A binder for this site has to grip charged side chains at the end of a helix, a few nonpolar groups on a strand and nearby loops, and the exposed backbone of a C-terminal tail. Each polar group it covers needs a partner to replace the water it loses, and each nonpolar patch needs a side chain of suitable shape.

The target is a DUF3253 domain-containing protein from Labrys, possibly a single domain of it: MVDKDILEQTALRLITALPVGKTLAPADIAQEIAGKASDQWGPLMQPLRRVAVRLAKEGRLVIYRKGQPADPDDFKGVYRLGPVRMD

The starting binder is a nanobody of 120 residues: QVQLQESGGGLVQPGGSLRLSCAASGSLSSINLMGWYRQTPGNQRELVATISSSLTPYYADSLKGRFTISRENAENTVYLQMNSLKPEDTAIYYCKYISYPRGGPAYGYWGQGTQVTVSS

In silico complex, binder last:
Amino acid sequence: MVDKDILEQTALRLITALPVGKTLAPADIAQEIAGKASDQWGPLMQPLRRVAVRLAKEGRLVIYRKGQPADPDDFKGVYRLGPVRMD
Amino acid sequence: QVQLQESGGGLVQPGGSLRLSCAASGSLSSINLMGWYRQTPGNQRELVATISSSLTPYYADSLKGRFTISRENAENTVYLQMNSLKPEDTAIYYCKYISYPRGGPAYGYWGQGTQVTVSS
Repeated sequence: MVDKDILEQTALRLITALPVGKTLAPADIAQEIAGKASDQWGPLMQPLRRVAVRLAKEGRLVIYRKGQPADPDDFKGVYRLGPVRMD
Repeated sequence: QVQLQESGGGLVQPGGSLRLSCAASGSLSSINLMGWYRQTPGNQRELVATISSSLTPYYADSLKGRFTISRENAENTVYLQMNSLKPEDTAIYYCKYISYPRGGPAYGYWGQGTQVTVSS
């Protein structure tokens, strides 16, 4: 299946390209890798969540729920991803 | 802005221990992530450990078992207890703080670094 390094690299690439104040849907990352057919990108969603949680715990991206940063160890439901800005 | 003050580095023999501290001040957020990274010359900074404001720790796989991260939320201070130190642990150790302000983007801040040297 898709390597977790590809999931990580794609997530970070797309997140760093976001305009200020914007977030990224995880499905956009999965579609970037696997194309627009839902039977191709859908299976990436669970492993992508695990990668996003790891990256958030590493401080490399932010998980957002309802527009607010979420605890990567304690969130449910629809989420979005955003960058950590550096001065 | 967030300021970070690191301390606790130094020279230690193999097998020894050190405890690093990093205190955050300035425009802090209630939800945040603090952590430790390390860097050797010519290499990228390597994650050591992070700990959320919910006190949930996370460790790099290669460092499990020897290092313990903890924090005091009332004082916005993170600690790294390093035991059984090896020469390959020699590096500059950097504190990182990531603020998660409500309604705004998350910002990361680095400390100045503290040198840890493990040598006989």

All structures and changes in binding described here are computational predictions, and none has been checked by experiment. Residues are numbered sequentially along each chain, without an antibody numbering scheme. Each round makes one mutation in the binder and compares it with the parent, the best design up to that point.

At the outset, the binder's framework residues Tyr37 and Leu47 and CDR2 residues Thr50 and Tyr58 gather around the target's helix end at Lys57 and Glu58. The binder's CDR3 covers the target's Gly59, Val62 and Pro69 and runs alongside its tail, from Val84 to Met86.

## Round 1: position 106

What does leucine in place of Ala106 do in CDR3? It is predicted to destabilize the complex severely.

In the parent, Ala106 makes a backbone-to-backbone hydrogen bond with the target's Arg85. The variant has no reliable pose, so its contacts cannot be read. Backbone pairing brings two chains close together, and there may be room here for a methyl group but not for leucine. Alanine stays.

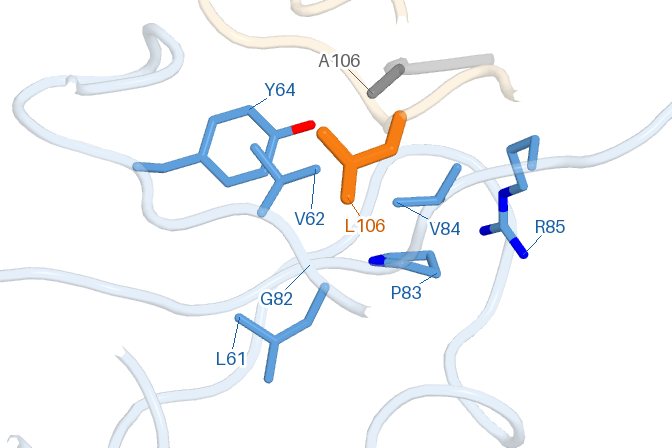
Leucine (orange) in place of Ala106 (gray), with the variant laid onto the parent's pose near target residues (blue) including Val62, Tyr64, Pro83, Val84 and Arg85. Here and below, any dashes link polar atoms that lie close in one sampled model; the text counts only contacts that most of the models share.

## Round 2: position 55

How does the binder fare with glycine in place of Leu55 in CDR2? It ranks better and becomes the parent.

Neither residue makes a steady contact with the target. Elsewhere, the binder's Gly108 gains a backbone hydrogen bond with the target's Asp87, while the binder's Tyr58 loses its contact with the target's Arg54. Glycine may let the CDR2 turn relax, but local contacts do not explain the gain.

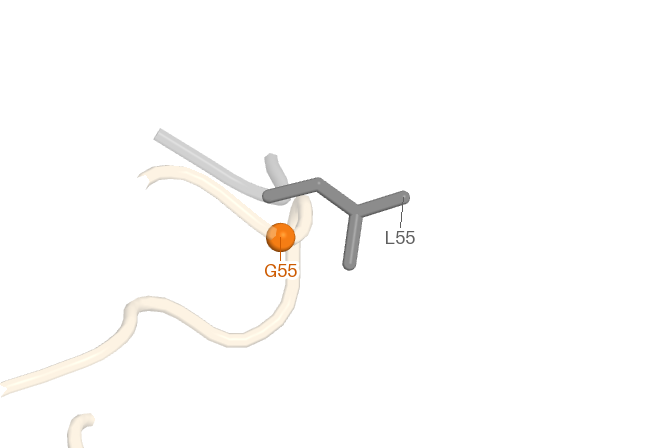
Glycine in place of Leu55, with no target residue close enough to be drawn.

## Round 3: position 33

What follows from threonine in place of Leu33 in CDR1? Binding is predicted to weaken sharply.

Leu33 only grazes the target from Ala56 to Gly59, and with threonine no dependable pose emerges. Threonine is shorter, more polar and branched next to the backbone, so it may fail to fill the space beside the helix end or to support neighboring binder loops. Leucine is retained.

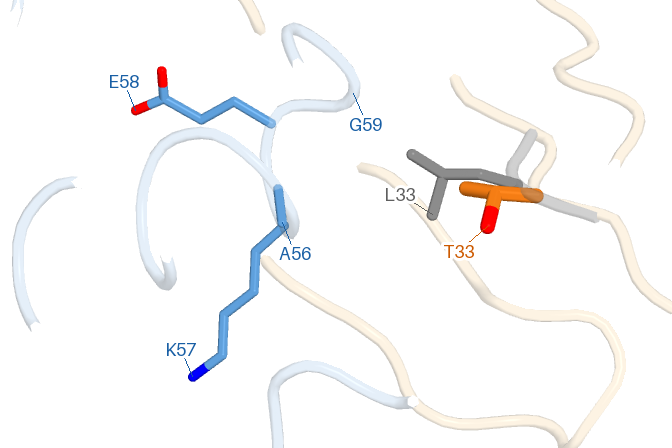
Threonine in place of Leu33, beside the target's Ala56, Lys57, Glu58 and Gly59.

## Round 4: position 98

Does valine in place of Ile98 change the fit of CDR3? The mutation is expected to enhance affinity, and it is carried forward.

Valine rests on the target's Gly59 and Val84, as isoleucine does, and the binder's Lys96 gains a hydrogen bond to the backbone of Gly59. Because glycine has no side chain, a partner can approach it closely. Removing one carbon plausibly lets CDR3 settle nearer while keeping its nonpolar contacts.

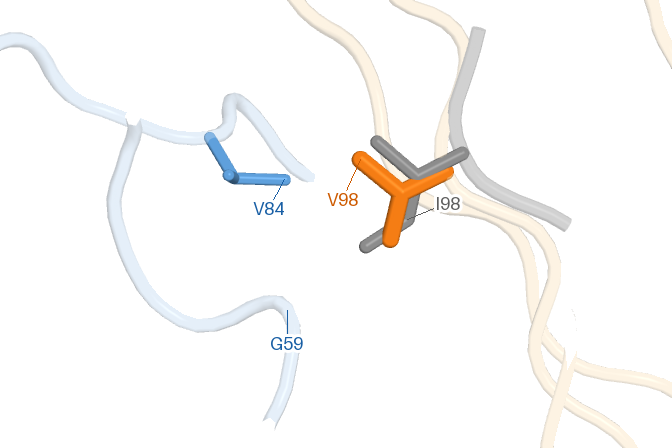
Valine in place of Ile98, with the target's Gly59 and Val84.

## Round 5: position 108

What is the effect of leucine in place of Gly108? The variant ranks about level with the parent, which keeps its glycine.

Leucine preserves the backbone hydrogen bond with the target's Arg85 but gives up the one with Asp87. The binder's Tyr107 gains contacts with the target's Met86 and Asp87, while the binder's Lys96 loses Met86 and gains a hydrogen bond to the backbone of the target's Glu58. These exchanges appear to cancel.

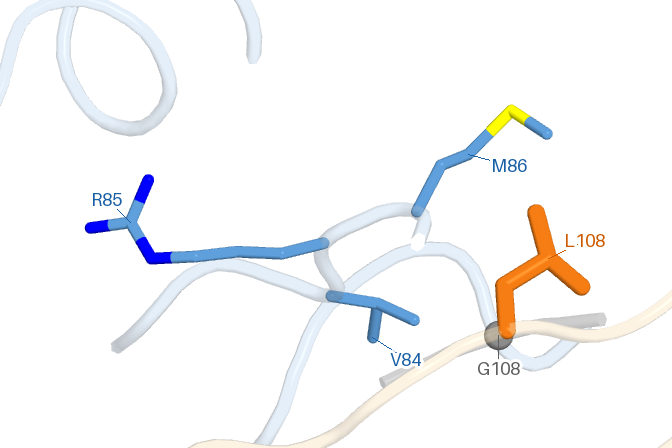
Leucine in place of Gly108, near the target's Val84, Arg85 and Met86.

## Round 6: position 58

How does phenylalanine in place of the binder's Tyr58 compare? Predicted binding is essentially unchanged, so tyrosine remains.

Both rings lie against the target's Lys57 and Glu58, and phenylalanine also reaches Arg54. The hydrogen bond that tyrosine makes to Glu58 in the starting design is already absent in this parent. The hydroxyl therefore seems dispensable, with either ring able to cover the carbon stems of these charged side chains.

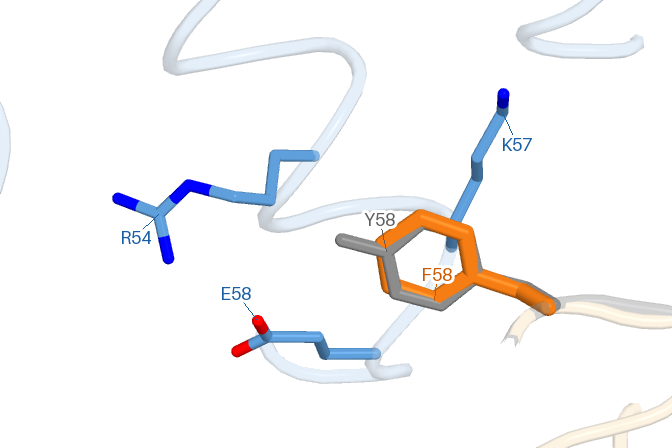
Phenylalanine in place of the binder's Tyr58, against the target's Arg54, Lys57 and Glu58.

## Round 7: position 100

What happens with tryptophan in place of Tyr100 in CDR3? It is expected to reduce affinity greatly, and it is discarded.

Tryptophan keeps tyrosine's contacts with the target's Val62 and Pro69 and adds Pro72. The binder's Ser54 and Thr56 pick up the target's Asp71 and Asp73, respectively, but the binder's Tyr58 comes off the target's Glu58, and its Ala106 comes off Val84. The larger ring probably shifts the whole binder, and the added contacts do not make up for the disturbance.

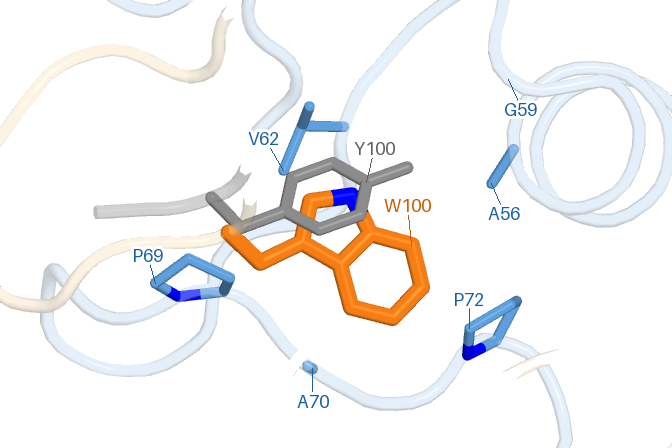
Tryptophan in place of Tyr100, among target residues including Val62, Pro69 and Pro72.

## Round 8: position 54

Does threonine in place of the binder's Ser54 make a difference? Its predicted effect on the complex is negligible, and serine stays.

Although this CDR2 serine hydrogen-bonds to the target's Asp71 in the starting design, it has no steady contact in the current parent. Threonine has none either, so its extra methyl group apparently finds nothing to cover.

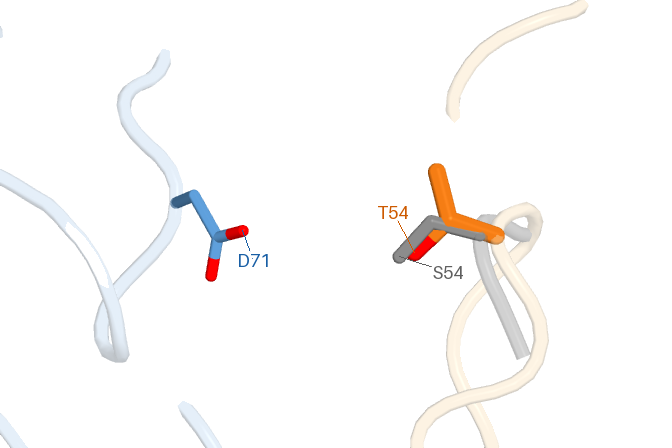
Threonine in place of the binder's Ser54, near the target's Asp71.

## Round 9: position 100

What comes of leucine in place of Tyr100? This mutation is predicted to stabilize the complex and joins the parent.

Leucine touches the same target residues, Val62 and Pro69, although the binder's Ala106 loses contact with the target's Val84. Valine and proline offer a nonpolar surface with no need for a hydroxyl. Taken with the tryptophan result, this suggests a confined patch that suits a compact aliphatic group better than a large ring.

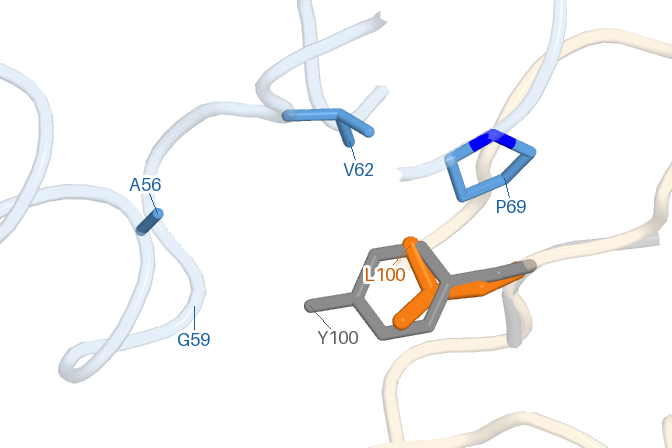
Leucine in place of Tyr100, with the target's Ala56, Gly59, Val62 and Pro69.

## Round 10: position 98

Where does leucine in place of Val98 leave the design? It ranks worse, so valine is kept.

Leucine still meets the target's Gly59 and Val84. The binder's Tyr58 even gains a hydrogen bond to the target's Glu58, and its Pro105 reaches the target's Val20, so lost contacts are not the explanation. Valine has now outranked both isoleucine and leucine, which suggests that this space is too shallow for one more carbon.

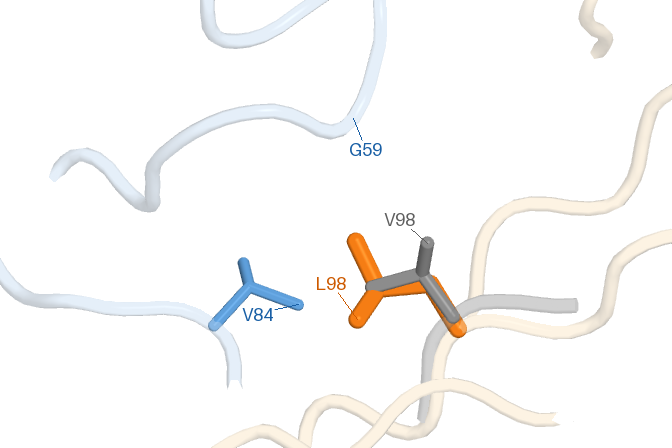
Leucine in place of Val98, facing the target's Gly59 and Val84.

## Round 11: position 109

How does serine in place of Tyr109 affect CDR3? Affinity is expected to stay about the same, and the parent is unchanged.

Both residues merely brush the target's Met86 and Asp87. The aromatic ring evidently contributes little at this edge of the interface, since a small polar group serves about equally well.

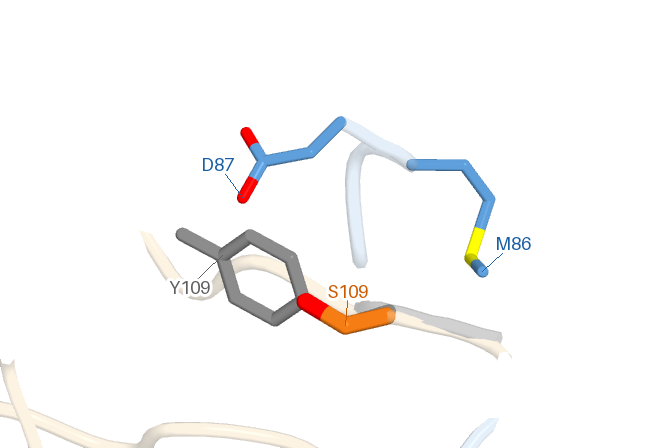
Serine in place of Tyr109, near the target's Met86 and Asp87.

## Round 12: position 103

What results from tryptophan in place of Gly103? The two designs rank alike, and glycine is retained.

Glycine has only a glancing contact with the target's Gln68, whereas tryptophan lies against it. This part of CDR3 appears to have room for a large side chain, but covering a flexible polar residue on a loop may yield little.

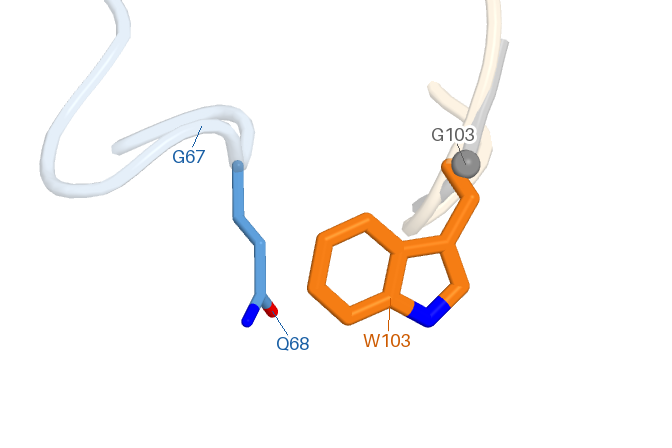
Tryptophan in place of Gly103, beside the target's Gly67 and Gln68.

## Round 13: position 33

How does valine in place of Leu33 turn out? A large loss of affinity is predicted, and leucine again stays.

Leucine's light touch along the target's Ala56 to Gly59 shrinks to Lys57 alone. The binder's Lys96 loses the target's Met86, while CDR2 gains contacts with the target's Asp73 and Arg54, suggesting a shifted pose. Valine is nonpolar, so threonine's hydroxyl cannot account for both results. The two are short and branched next to the backbone, which points to leucine's reach and shape as what matters.

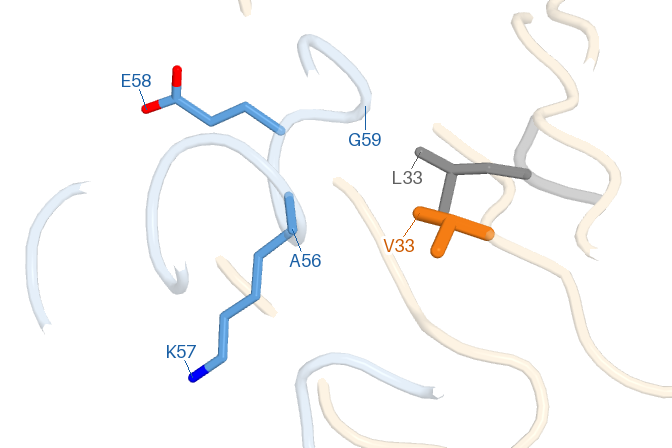
Valine in place of Leu33, alongside the target's Ala56 to Gly59.

## Round 14: position 96

What does tyrosine in place of Lys96 bring to the base of CDR3? It is predicted to strengthen binding, and the variant becomes the parent.

Tyrosine keeps both of lysine's interactions, the hydrogen bond to the backbone of the target's Gly59 and the contact with Met86. It also packs against Gly59, and the binder's Tyr107 gains contact with the target's Asp87. A likely reason for the gain is that tyrosine supplies a hydrogen-bond donor and a broad nonpolar face without burying a charge.

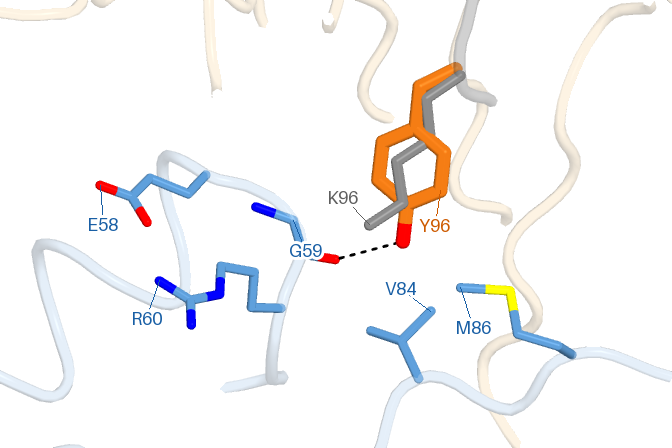
Tyrosine in place of Lys96, among the target's Glu58, Gly59, Arg60, Val84 and Met86.

## Round 15: position 107

Does glutamine in place of Tyr107 alter the picture? No appreciable change in binding is predicted, so tyrosine remains.

The tyrosine ring lies on the target's Arg85 and Asp87, while glutamine only skims these residues and Val84. Loosening this contact costs little, perhaps because the backbone hydrogen bonds on either side do more to hold the tail.

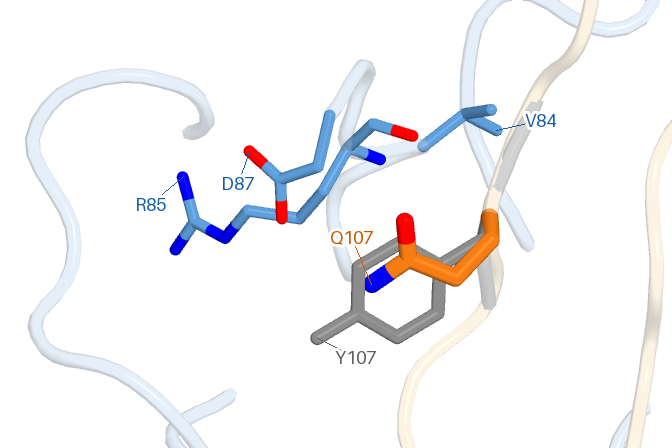
Glutamine in place of Tyr107, near the target's Val84, Arg85 and Asp87.

## Round 16: position 96

What is the consequence of proline in place of Tyr96? It is predicted to destabilize the complex and is set aside.

The hydrogen bond to the target's Gly59 disappears, along with the packing on Gly59 and Met86, leaving no steady contact. Proline lacks the reach and the donor group that lysine and tyrosine share, and it may also strain the binder's strand.

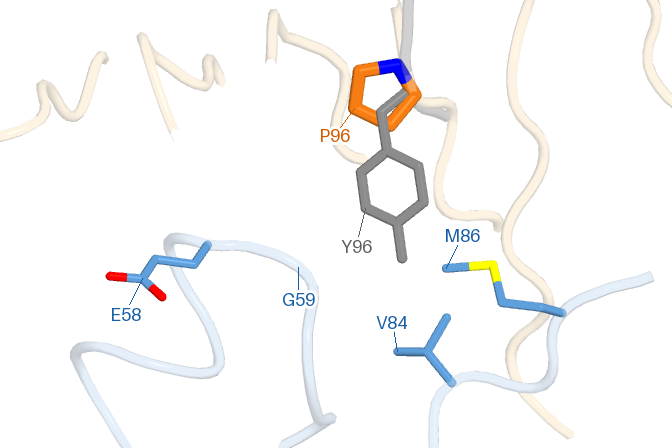
Proline in place of Tyr96, with the target's Glu58, Gly59, Val84 and Met86.

## Round 17: position 104

How does proline in place of Gly104 compare in CDR3? It ranks about even with the parent and is not adopted.

Glycine scarcely reaches the target's Tyr64, while proline packs on Tyr64, Gly21 and Thr23. The binder's Pro105 gains contact with the target's Arg85, and its Ala106 gains Val84 and a backbone hydrogen bond with Pro83. However, the binder's Arg102 loses its backbone hydrogen bond to the target's Gln68. The loop seems to trade one arrangement for another of similar value.

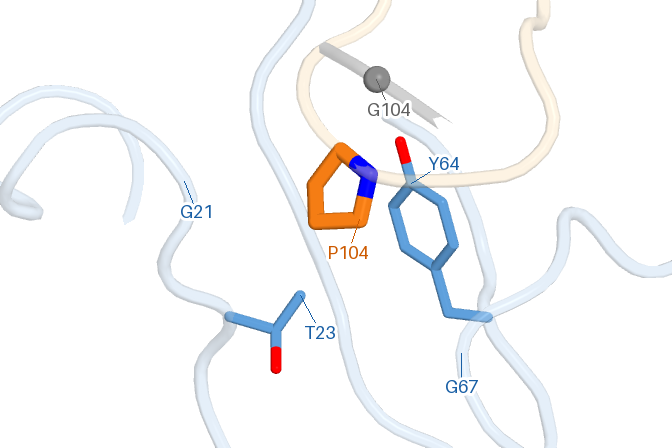
Proline in place of Gly104, with the parent laid onto the new pose near the target's Gly21, Thr23, Tyr64 and Gly67.

The best design overall is the one from round 14, carrying Gly55, Tyr96, Val98 and Leu100. It ranks far better than the starting nanobody, and its interface is predicted with confidence.

Its sequence is: QVQLQESGGGLVQPGGSLRLSCAASGSLSSINLMGWYRQTPGNQRELVATISSSGTPYYADSLKGRFTISRENAENTVYLQMNSLKPEDTAIYYCYYVSLPRGGPAYGYWGQGTQVTVSS

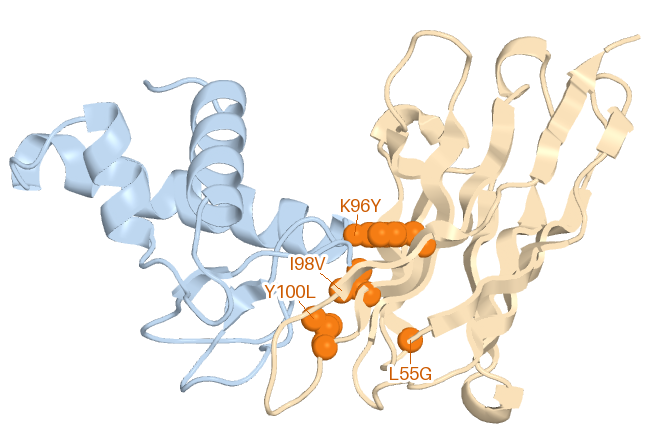
The whole final complex, with the target pale blue, the binder pale orange and the side chains that differ from the start shown as orange spheres.

For this target, the predictions favor a close fit around the helix end and the adjoining Gly59. The binder's Tyr37 and Thr50 hydrogen-bond to the target's backbone at Glu58 and Lys57, and its Leu47 covers Glu58, though none of these three was varied. Binder position 58 accepts either tyrosine or phenylalanine. Position 96 does best with tyrosine, which both hydrogen-bonds and packs, position 98 with a small valine over the target's Gly59 and Val84, and position 100 with leucine on the target's Val62 and Pro69. The target's tail is held by backbone pairing of Arg85 with the binder's Ala106 and Gly108.

The predictions also favor keeping the binder's Leu33 despite its light contact, and glycine over leucine at 55. They argue against short, branched residues at 33, proline at 96, extra bulk at 98 or 106, and tryptophan at 100. The mutations tried at binder positions 54, 103, 104 and 107 to 109 make little predicted difference, even when they add contacts.